Student: The target is carbonic anhydrase from Methanolacinia, and its sequence is MIDAFIEGNKKFVEKEFRRKKDHYSSLSKGQSPRSLWITCSDSRVNPERITSAEAGEIFVHRNIGNIVPEDDLNIATVLEYAVNHLKVGQIVICGHSNCGAMKALVSKGSTGDQYIPQWLEEAKPAAENAVSRGCPEKMKTLEIENIKHQLENLKKYYMVRDAIDQGRLEVHGMYYDLETGLIEEVA
The binder starts as an 86-residue minibinder: GKVVIELPEDDEEMEKAVKKGIKEAKELVKEYPGKRIYLILKFYDENGNLKRVGSFLPDDFERLLRRARKYRKEFKYAKLELLVVN

A model of the two together, with the target as the first chain:
Amino acid sequence: MIDAFIEGNKKFVEKEFRRKKDHYSSLSKGQSPRSLWITCSDSRVNPERITSAEAGEIFVHRNIGNIVPEDDLNIATVLEYAVNHLKVGQIVICGHSNCGAMKALVSKGSTGDQYIPQWLEEAKPAAENAVSRGCPEKMKTLEIENIKHQLENLKKYYMVRDAIDQGRLEVHGMYYDLETGLIEEVA
Amino acid sequence: GKVVIELPEDDEEMEKAVKKGIKEAKELVKEYPGKRIYLILKFYDENGNLKRVGSFLPDDFERLLRRARKYRKEFKYAKLELLVVN
Repeated sequence: MIDAFIEGNKKFVEKEFRRKKDHYSSLSKGQSPRSLWITCSDSRVNPERITSAEAGEIFVHRNIGNIVPEDDLNIATVLEYAVNHLKVGQIVICGHSNCGAMKALVSKGSTGDQYIPQWLEEAKPAAENAVSRGCPEKMKTLEIENIKHQLENLKKYYMVRDAIDQGRLEVHGMYYDLETGLIEEVA
Repeated sequence: GKVVIELPEDDEEMEKAVKKGIKEAKELVKEYPGKRIYLILKFYDENGNLKRVGSFLPDDFERLLRRARKYRKEFKYAKLELLVVN
């Protein structure tokens, strides 16, 4: 099983890496991404692939539910590095359809999980805003409301707020539809 | 220097400490015109490791107090630090 990934890496080296040797040689000396993308850890969502971005073009953070808590050390360090050191011009929170984290958020009953419920607390306001709709519309509405809420939390971090206020940073909310492959701006 | 305010577990004493932090921050606003003043809320475990960190403006009293109360008892101690930014 794990050997298949090693074989896949050999194919990567023999094809893309060799074809783009100058590009990868440049990256071995440093990075200068233009934006930070925050997406879900969902295996179907790969920010570089869905944007046709080259290696080195975007800085990436992934977590369960594309969530930005307003006081999380992990996300705070990602934001501080992206904004203050890398000086990215944009931060994108990209949610997606059929999101397992959003399904878990609105599921009733205990699962016995010790960590996931605590993590999802930062998305509960989006669930409250989305409650009044039918199931398929409710889930898309919830997924989009979550993106909007996490953008609000993102702007609470001092480095993000200051960069926006100085005109050095834009923030955007995007929604990736797994059925069409399309990204649409929702905030 | 650096202004650091320790946050106690008791709800009433917590509110007093947060009010003190807000007051100190507002004084810095007057002292540093043209700069942005933040309160940085930090929570530490029993080994002194930083585990949570959030940013607040001087007019964020209710949000600051709510987040401080929410997490205070989950950690060994908590502090407010004042930050001056261009």
Structures and effects here are all computed, not measured, and each effect rests on how a structure prediction model scores the interface. The first variant carries the substitution F75->Y, in a loop of the binder. What does it do?

Tutor: Predicted binding is essentially unchanged. Neither F75 nor Y75 makes a steady contact with the target, so the added hydroxyl probably has nothing there to work with. Two modelled contacts elsewhere in the binder do drop out: Y38 against the target's R161, and the hydrogen bond from R52 to the backbone of D71. The working design stays as it was.

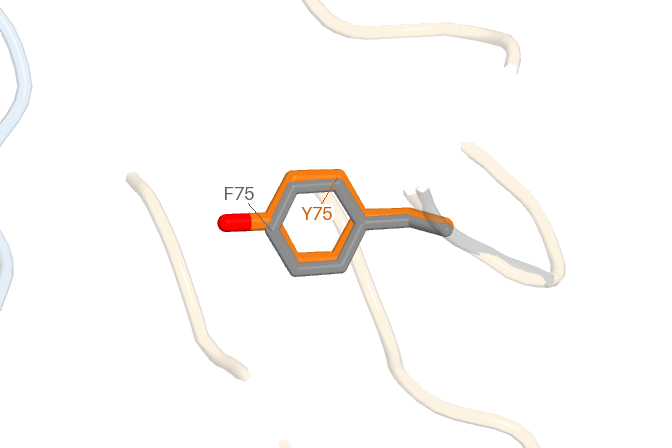
F75->Y in close-up, with the old side chain gray and the new one orange; target residues are blue in these views, but none is close enough to be drawn here. In every panel, a dashed line is a polar contact in that particular model; only those that persist from model to model count as bonds in the text.

Student: Next, two substitutions on the binder's strand 2 are made together: R36->Y and Y38->L. How does that variant fare?

Tutor: It is a far poorer predicted binder, and it is set aside. In the working design, R36 forms salt bridges with the target's D162 and D165, while Y38 packs against Y158, R161 and D162 and hydrogen-bonds to D162. The model finds no reliable placement for the variant, so its new contacts can't be read. Y36 has no charge to offer two acids and L38 can't hydrogen-bond through its side chain, which may explain the drop, but the pair doesn't show which change matters more.

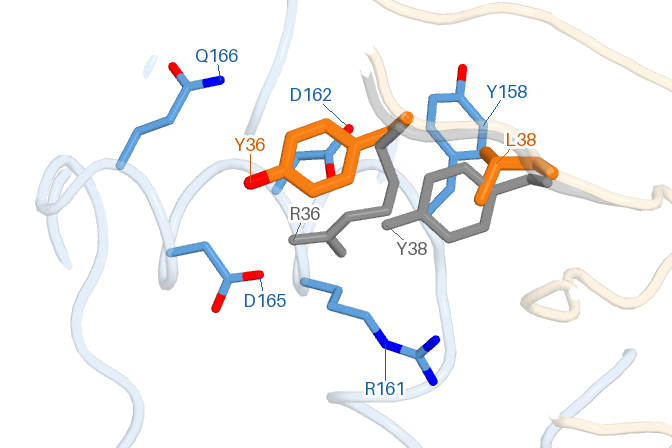
R36->Y and Y38->L, with the variant laid onto the earlier design's pose, near target residues Y158, R161, D162, D165 and Q166.

Student: What about V85->T, on strand 4 of the binder?

Tutor: Predicted binding is greatly improved, and T85 joins the working design. V85 only grazes the target's Y158 and D162. T85 is modelled with a hydrogen bond to D162. The two side chains are similar in size, so the likely gain is polarity: threonine can satisfy an acid that valine can only sit beside.

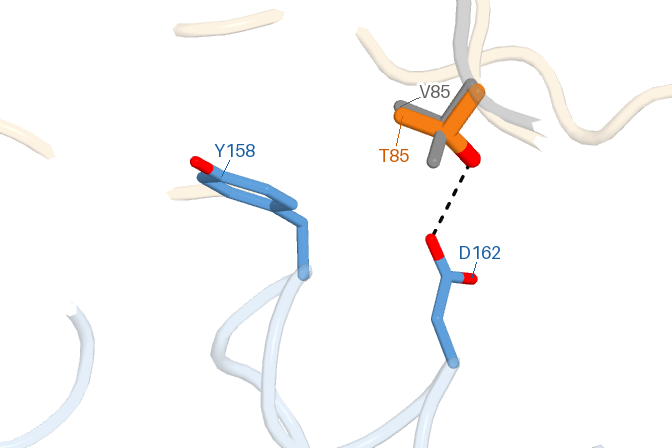
V85->T beside target residues Y158 and D162.

Student: Staying on strand 4, the next variant has L83->W. Does the larger ring change anything?

Tutor: Not noticeably; it ranks level with the working design, which is kept. L83 packs on the target's Y158, and W83 packs on the same residue. R36 also picks up packing against R161. One nonpolar side chain has replaced another against an unchanged partner, which may be why the extra bulk earns nothing.

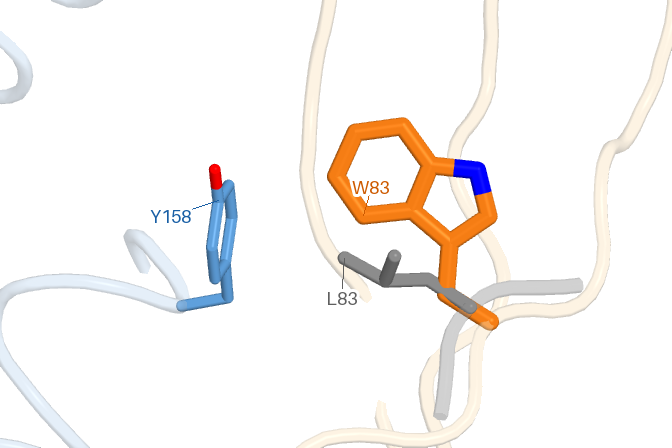
L83->W against target residue Y158.

Student: Now V53->H, on strand 3. What is the effect there?

Tutor: This variant is a much poorer predicted binder and isn't carried forward. The backbone pairing between residue 53 and the target's D71 survives, and H53 touches both L73 and A76, where V53 packs on L73 alone. Elsewhere R36 gains packing on R161 and I40 on Y158, while S55 loses Y157. So the loss doesn't come from fewer contacts at this position. A plausible reason is polarity: histidine is a less natural neighbor than valine for nonpolar L73 and A76.

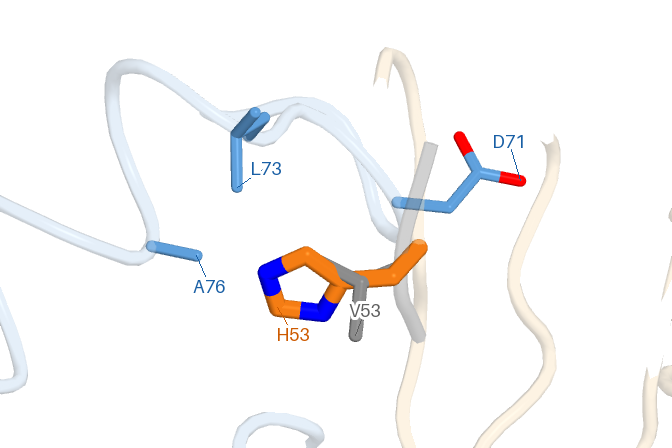
V53->H near target residues D71, L73 and A76.

Student: On the binder's helix 2, the substitution is R63->W. How does that turn out?

Tutor: Predicted binding is plainly reduced, so R63 stays. This arginine forms a salt bridge with the target's E70 and packs on E70 and K156, even though K156 carries the same charge. W63 still packs on E70 and hydrogen-bonds to it, but the contact with K156 is gone. The likely cost is the charge: a hydrogen bond from a neutral side chain seems a weak substitute for a salt bridge to glutamate.

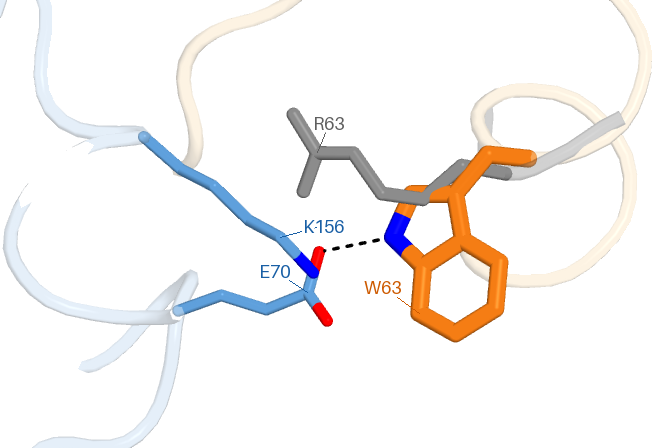
R63->W near target residues E70 and K156.

Student: The next variant combines F56->Y on strand 3 with Y71->N on helix 2. What do they do together?

Tutor: Together they leave predicted binding about where it was, and neither is kept. F56 only brushes the target's E70, and Y56 brushes E70 and D71. Y71 lies at the fringe of D71, Q118 and E122, while the smaller N71 reaches only D71. All these contacts are marginal, which fits the flat result, though two small opposing effects could also cancel.

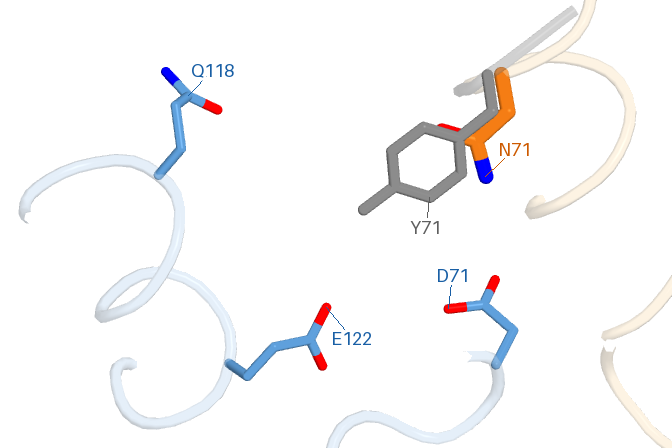
Y71->N, the helix 2 half of the pair, near target residues D71, Q118 and E122.

Student: What happens with D60->K, in a loop, together with R63->D on helix 2?

Tutor: This is a far poorer predicted binder, and the working design keeps D60 and R63. Neither D60 nor K60 has a steady contact with the target. At 63, the salt bridge to E70 and the packing on E70 and K156 all vanish, and D63 holds nothing in their place. Aspartate would carry the same negative charge as E70, so repulsion is a reasonable inference, but K60 came along too and its share can't be separated.

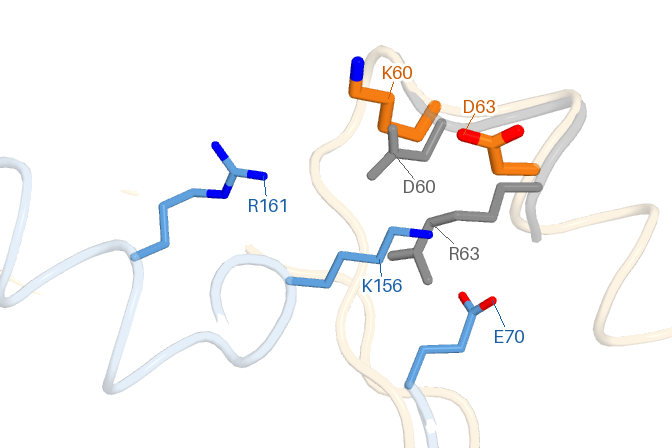
D60->K and R63->D near target residues E70, K156 and R161.

Student: L57->I in a loop and R67->K on helix 2 both look conservative. What is the prediction for the two together?

Tutor: Predicted binding is reduced, and the pair is dropped. I57 packs on the target's R161 just as L57 does. R67 forms salt bridges with three acids, E70, D71 and E122, whereas K67 keeps only the one with D71, along with packing on E70. R36 gains packing on D165. The contacts point toward the lysine, which has the right charge but reaches fewer partners, though the variant doesn't isolate it.

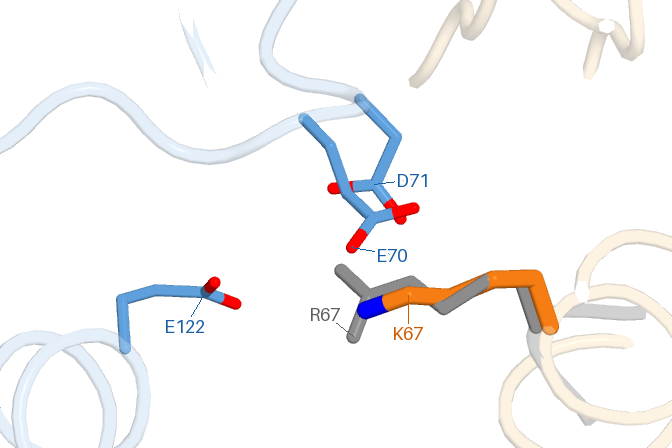
R67->K near target residues E70, D71 and E122.

Student: Then come G54->K on strand 3 and R63->L on helix 2. Where does that variant land?

Tutor: Far below the working design, which is unchanged. G54 merely skims the target's E70 and D71, while R63 has its salt bridge to E70. The variant's placement is too uncertain for its new contacts to be trusted. L63 can't pair with E70, which probably hurts. Whether K54 adds to the damage or offsets some of it is unknown.

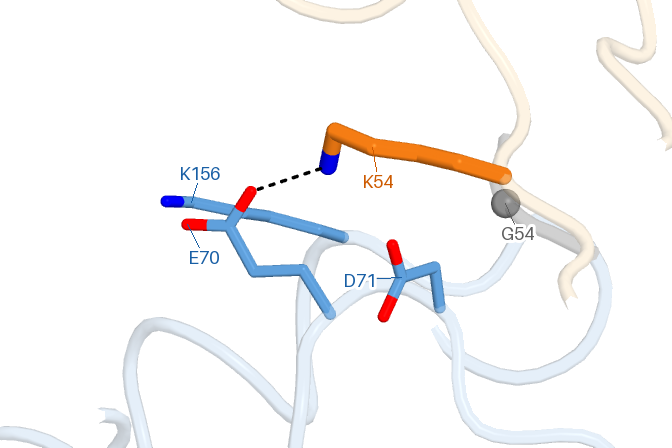
G54->K near target residues E70, D71 and K156.

Student: Two leucines come next: I40->L on strand 2 and F56->L on strand 3. Do they matter?

Tutor: Yes, this variant is a poorer predicted binder, and it isn't kept. The contacts hardly account for that. I40 and L40 both just touch the target's Y158, and F56 has only a faint contact with E70, which L56 loses. The cause may lie outside the listed contacts, and the pair doesn't reveal which leucine is responsible.

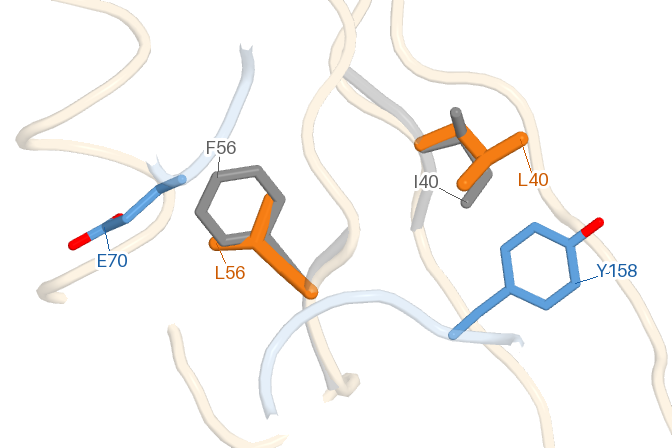
I40->L and F56->L near target residues E70 and Y158.

Student: What if R52 on strand 3 becomes histidine and R63 on helix 2 becomes tyrosine, so R52->H with R63->Y?

Tutor: Predicted binding is greatly reduced, and both arginines remain. R52 has a salt bridge with the target's D71; H52 instead hydrogen-bonds to the backbone of D71. Y63 packs on E70 and K156 and hydrogen-bonds to both, but the salt bridge to E70 is gone. Even new contacts elsewhere, K70 pairing with E122 and Y71 packing on D71, don't rescue the variant. The shared theme is lost positive charge facing acids, though the two losses can't be weighed separately.

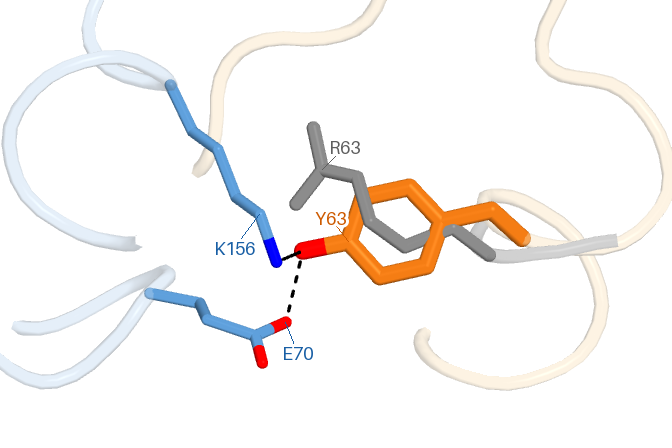
R63->Y near target residues E70 and K156.

Student: Now F56->Y returns, this time with D60->E in the nearby loop. What is the result?

Tutor: This variant is a better predicted binder, by a clear margin, and both substitutions enter the working design. Y56 again makes only slight contact with the target's E70 and D71. D60 has no steady contact, but E60 forms a salt bridge with R161, and R36 no longer sits close to that like-charged residue. Glutamate is one carbon longer than aspartate, which may be what lets it reach. The contacts favor E60 as the source of the gain, without proving it.

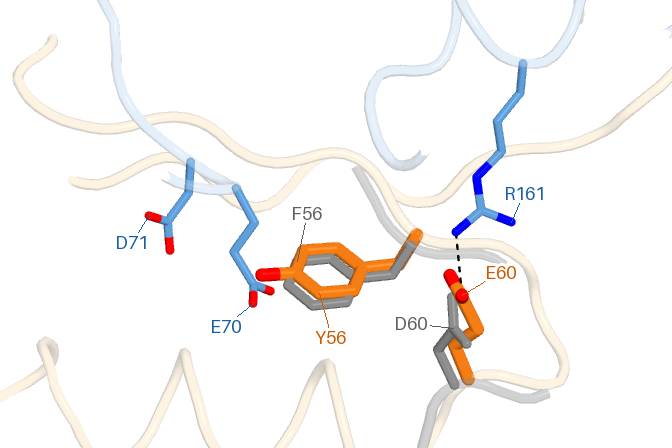
F56->Y and D60->E near target residues E70, D71 and R161.

Student: L50->A trims a loop side chain. Does the working design suffer?

Tutor: No, predicted binding is practically unchanged, and L50 is retained. L50 packs on the target's L73, while A50 scarcely reaches it, and V53 loses its packing on L73 as well. One might expect a penalty for giving up nonpolar contact, but none appears, so the leucine's contribution here is probably small.

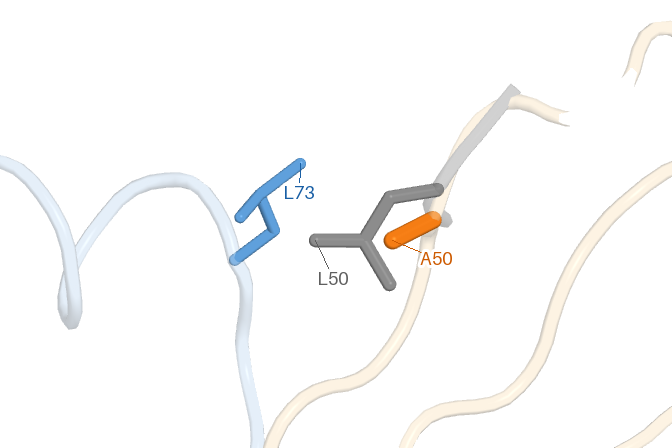
L50->A beside target residue L73.

Student: The next variant has R52->M on strand 3 and R63->N on helix 2. How does it compare?

Tutor: It is a far poorer predicted binder, and it is discarded. R52 pairs with the target's D71 and hydrogen-bonds to its backbone; M52 only packs there. N63 keeps a hydrogen bond to E70 but not the salt bridge, nor the packing on K156. Three contacts appear elsewhere: Y56 hydrogen-bonds to E70, R66 pairs with E70, and Y71 hydrogen-bonds to E122. They evidently don't compensate. Losing two positive charges beside acids is the likely reason, with the shares unresolved.

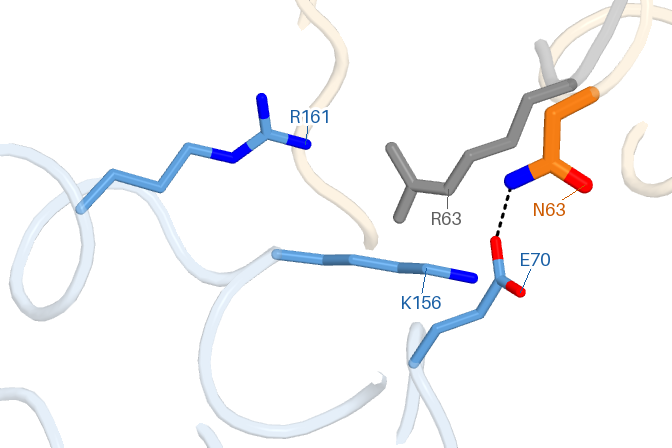
R63->N near target residues E70, K156 and R161.

Student: What about E60->R in the loop combined with Y71->W on helix 2?

Tutor: Predicted binding drops sharply, so E60 and Y71 stay. E60 has its salt bridge with the target's R161, but R60 finds no steady partner, as expected when both side chains are positive. R36 again lies close to R161, while R63 moves out of its range. W71 gains a hydrogen bond to D71, where Y71 only grazes D71 and E122. The charge reversal is the more obvious suspect, but the tryptophan isn't cleared.

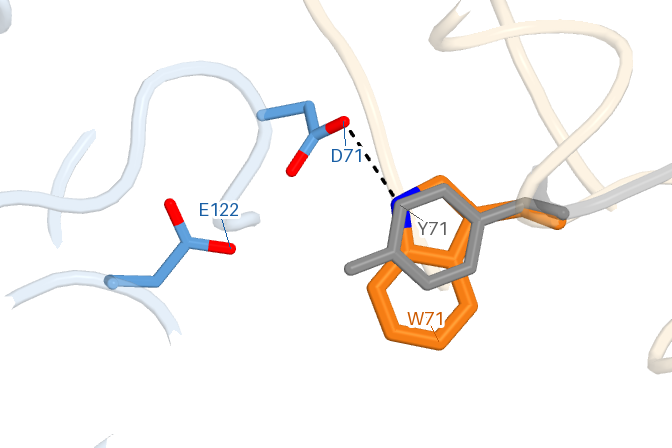
Y71->W near target residues D71 and E122.

Student: And R67->P, on helix 2?

Tutor: This is a much poorer predicted binder, and R67 is kept. The arginine's salt bridges with the target's E70, D71 and E122 all disappear, leaving P67 with a faint contact to D71. Proline has no charge and is usually a poor fit within a helix, so either effect could contribute.

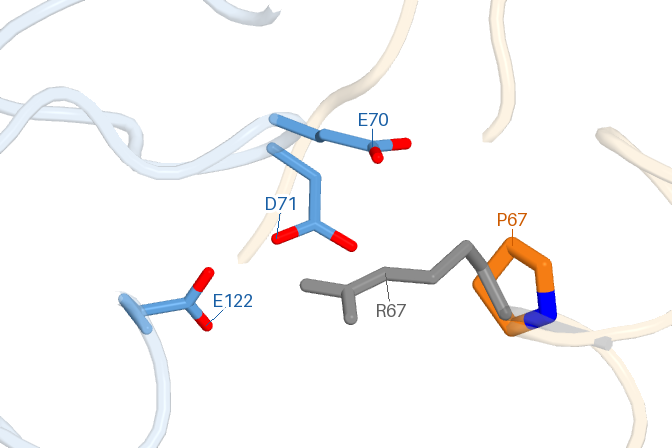
R67->P near target residues E70, D71 and E122.

Student: Which design is the overall best, then, and how does it compare with the start?

Tutor: It is the working design as it now stands, with F56->Y, D60->E and V85->T, and it is a far better predicted binder than the start: GKVVIELPEDDEEMEKAVKKGIKEAKELVKEYPGKRIYLILKFYDENGNLKRVGSYLPDEFERLLRRARKYRKEFKYAKLELLVTN

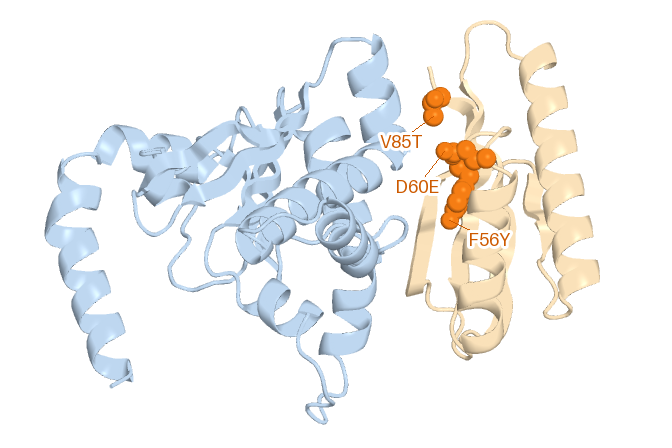
The whole complex, with the target pale blue, the binder pale orange, and the changed side chains Y56, E60 and T85 as orange spheres.

Student: What does this target want from a binder?

Tutor: The predictions favor positive side chains facing its acids. R67 serves E70, D71 and E122; proline there is costly, and lysine, tested only alongside L57->I, also ranks lower. R63 answers E70: tryptophan alone reduces predicted binding, and every other replacement tried sits in a poorer variant, always with a second change. R52 at D71 and R36 at D162 and D165 look similar, but were only tested in pairs.

Next comes matched polarity. Threonine at 85 suits D162, and a glutamate at 60 appears to suit R161, whereas positive residues at 60 appear only in poorer variants. Position 53 favors nonpolar valine over histidine beside L73. Positions 50 and 83 tolerate the one change tried at each, so they look like less pressing places to spend effort.

What to avoid, then, is removing or reversing charge opposite a charged target residue, and assuming that a new hydrogen bond or more packing will make up for a lost salt bridge.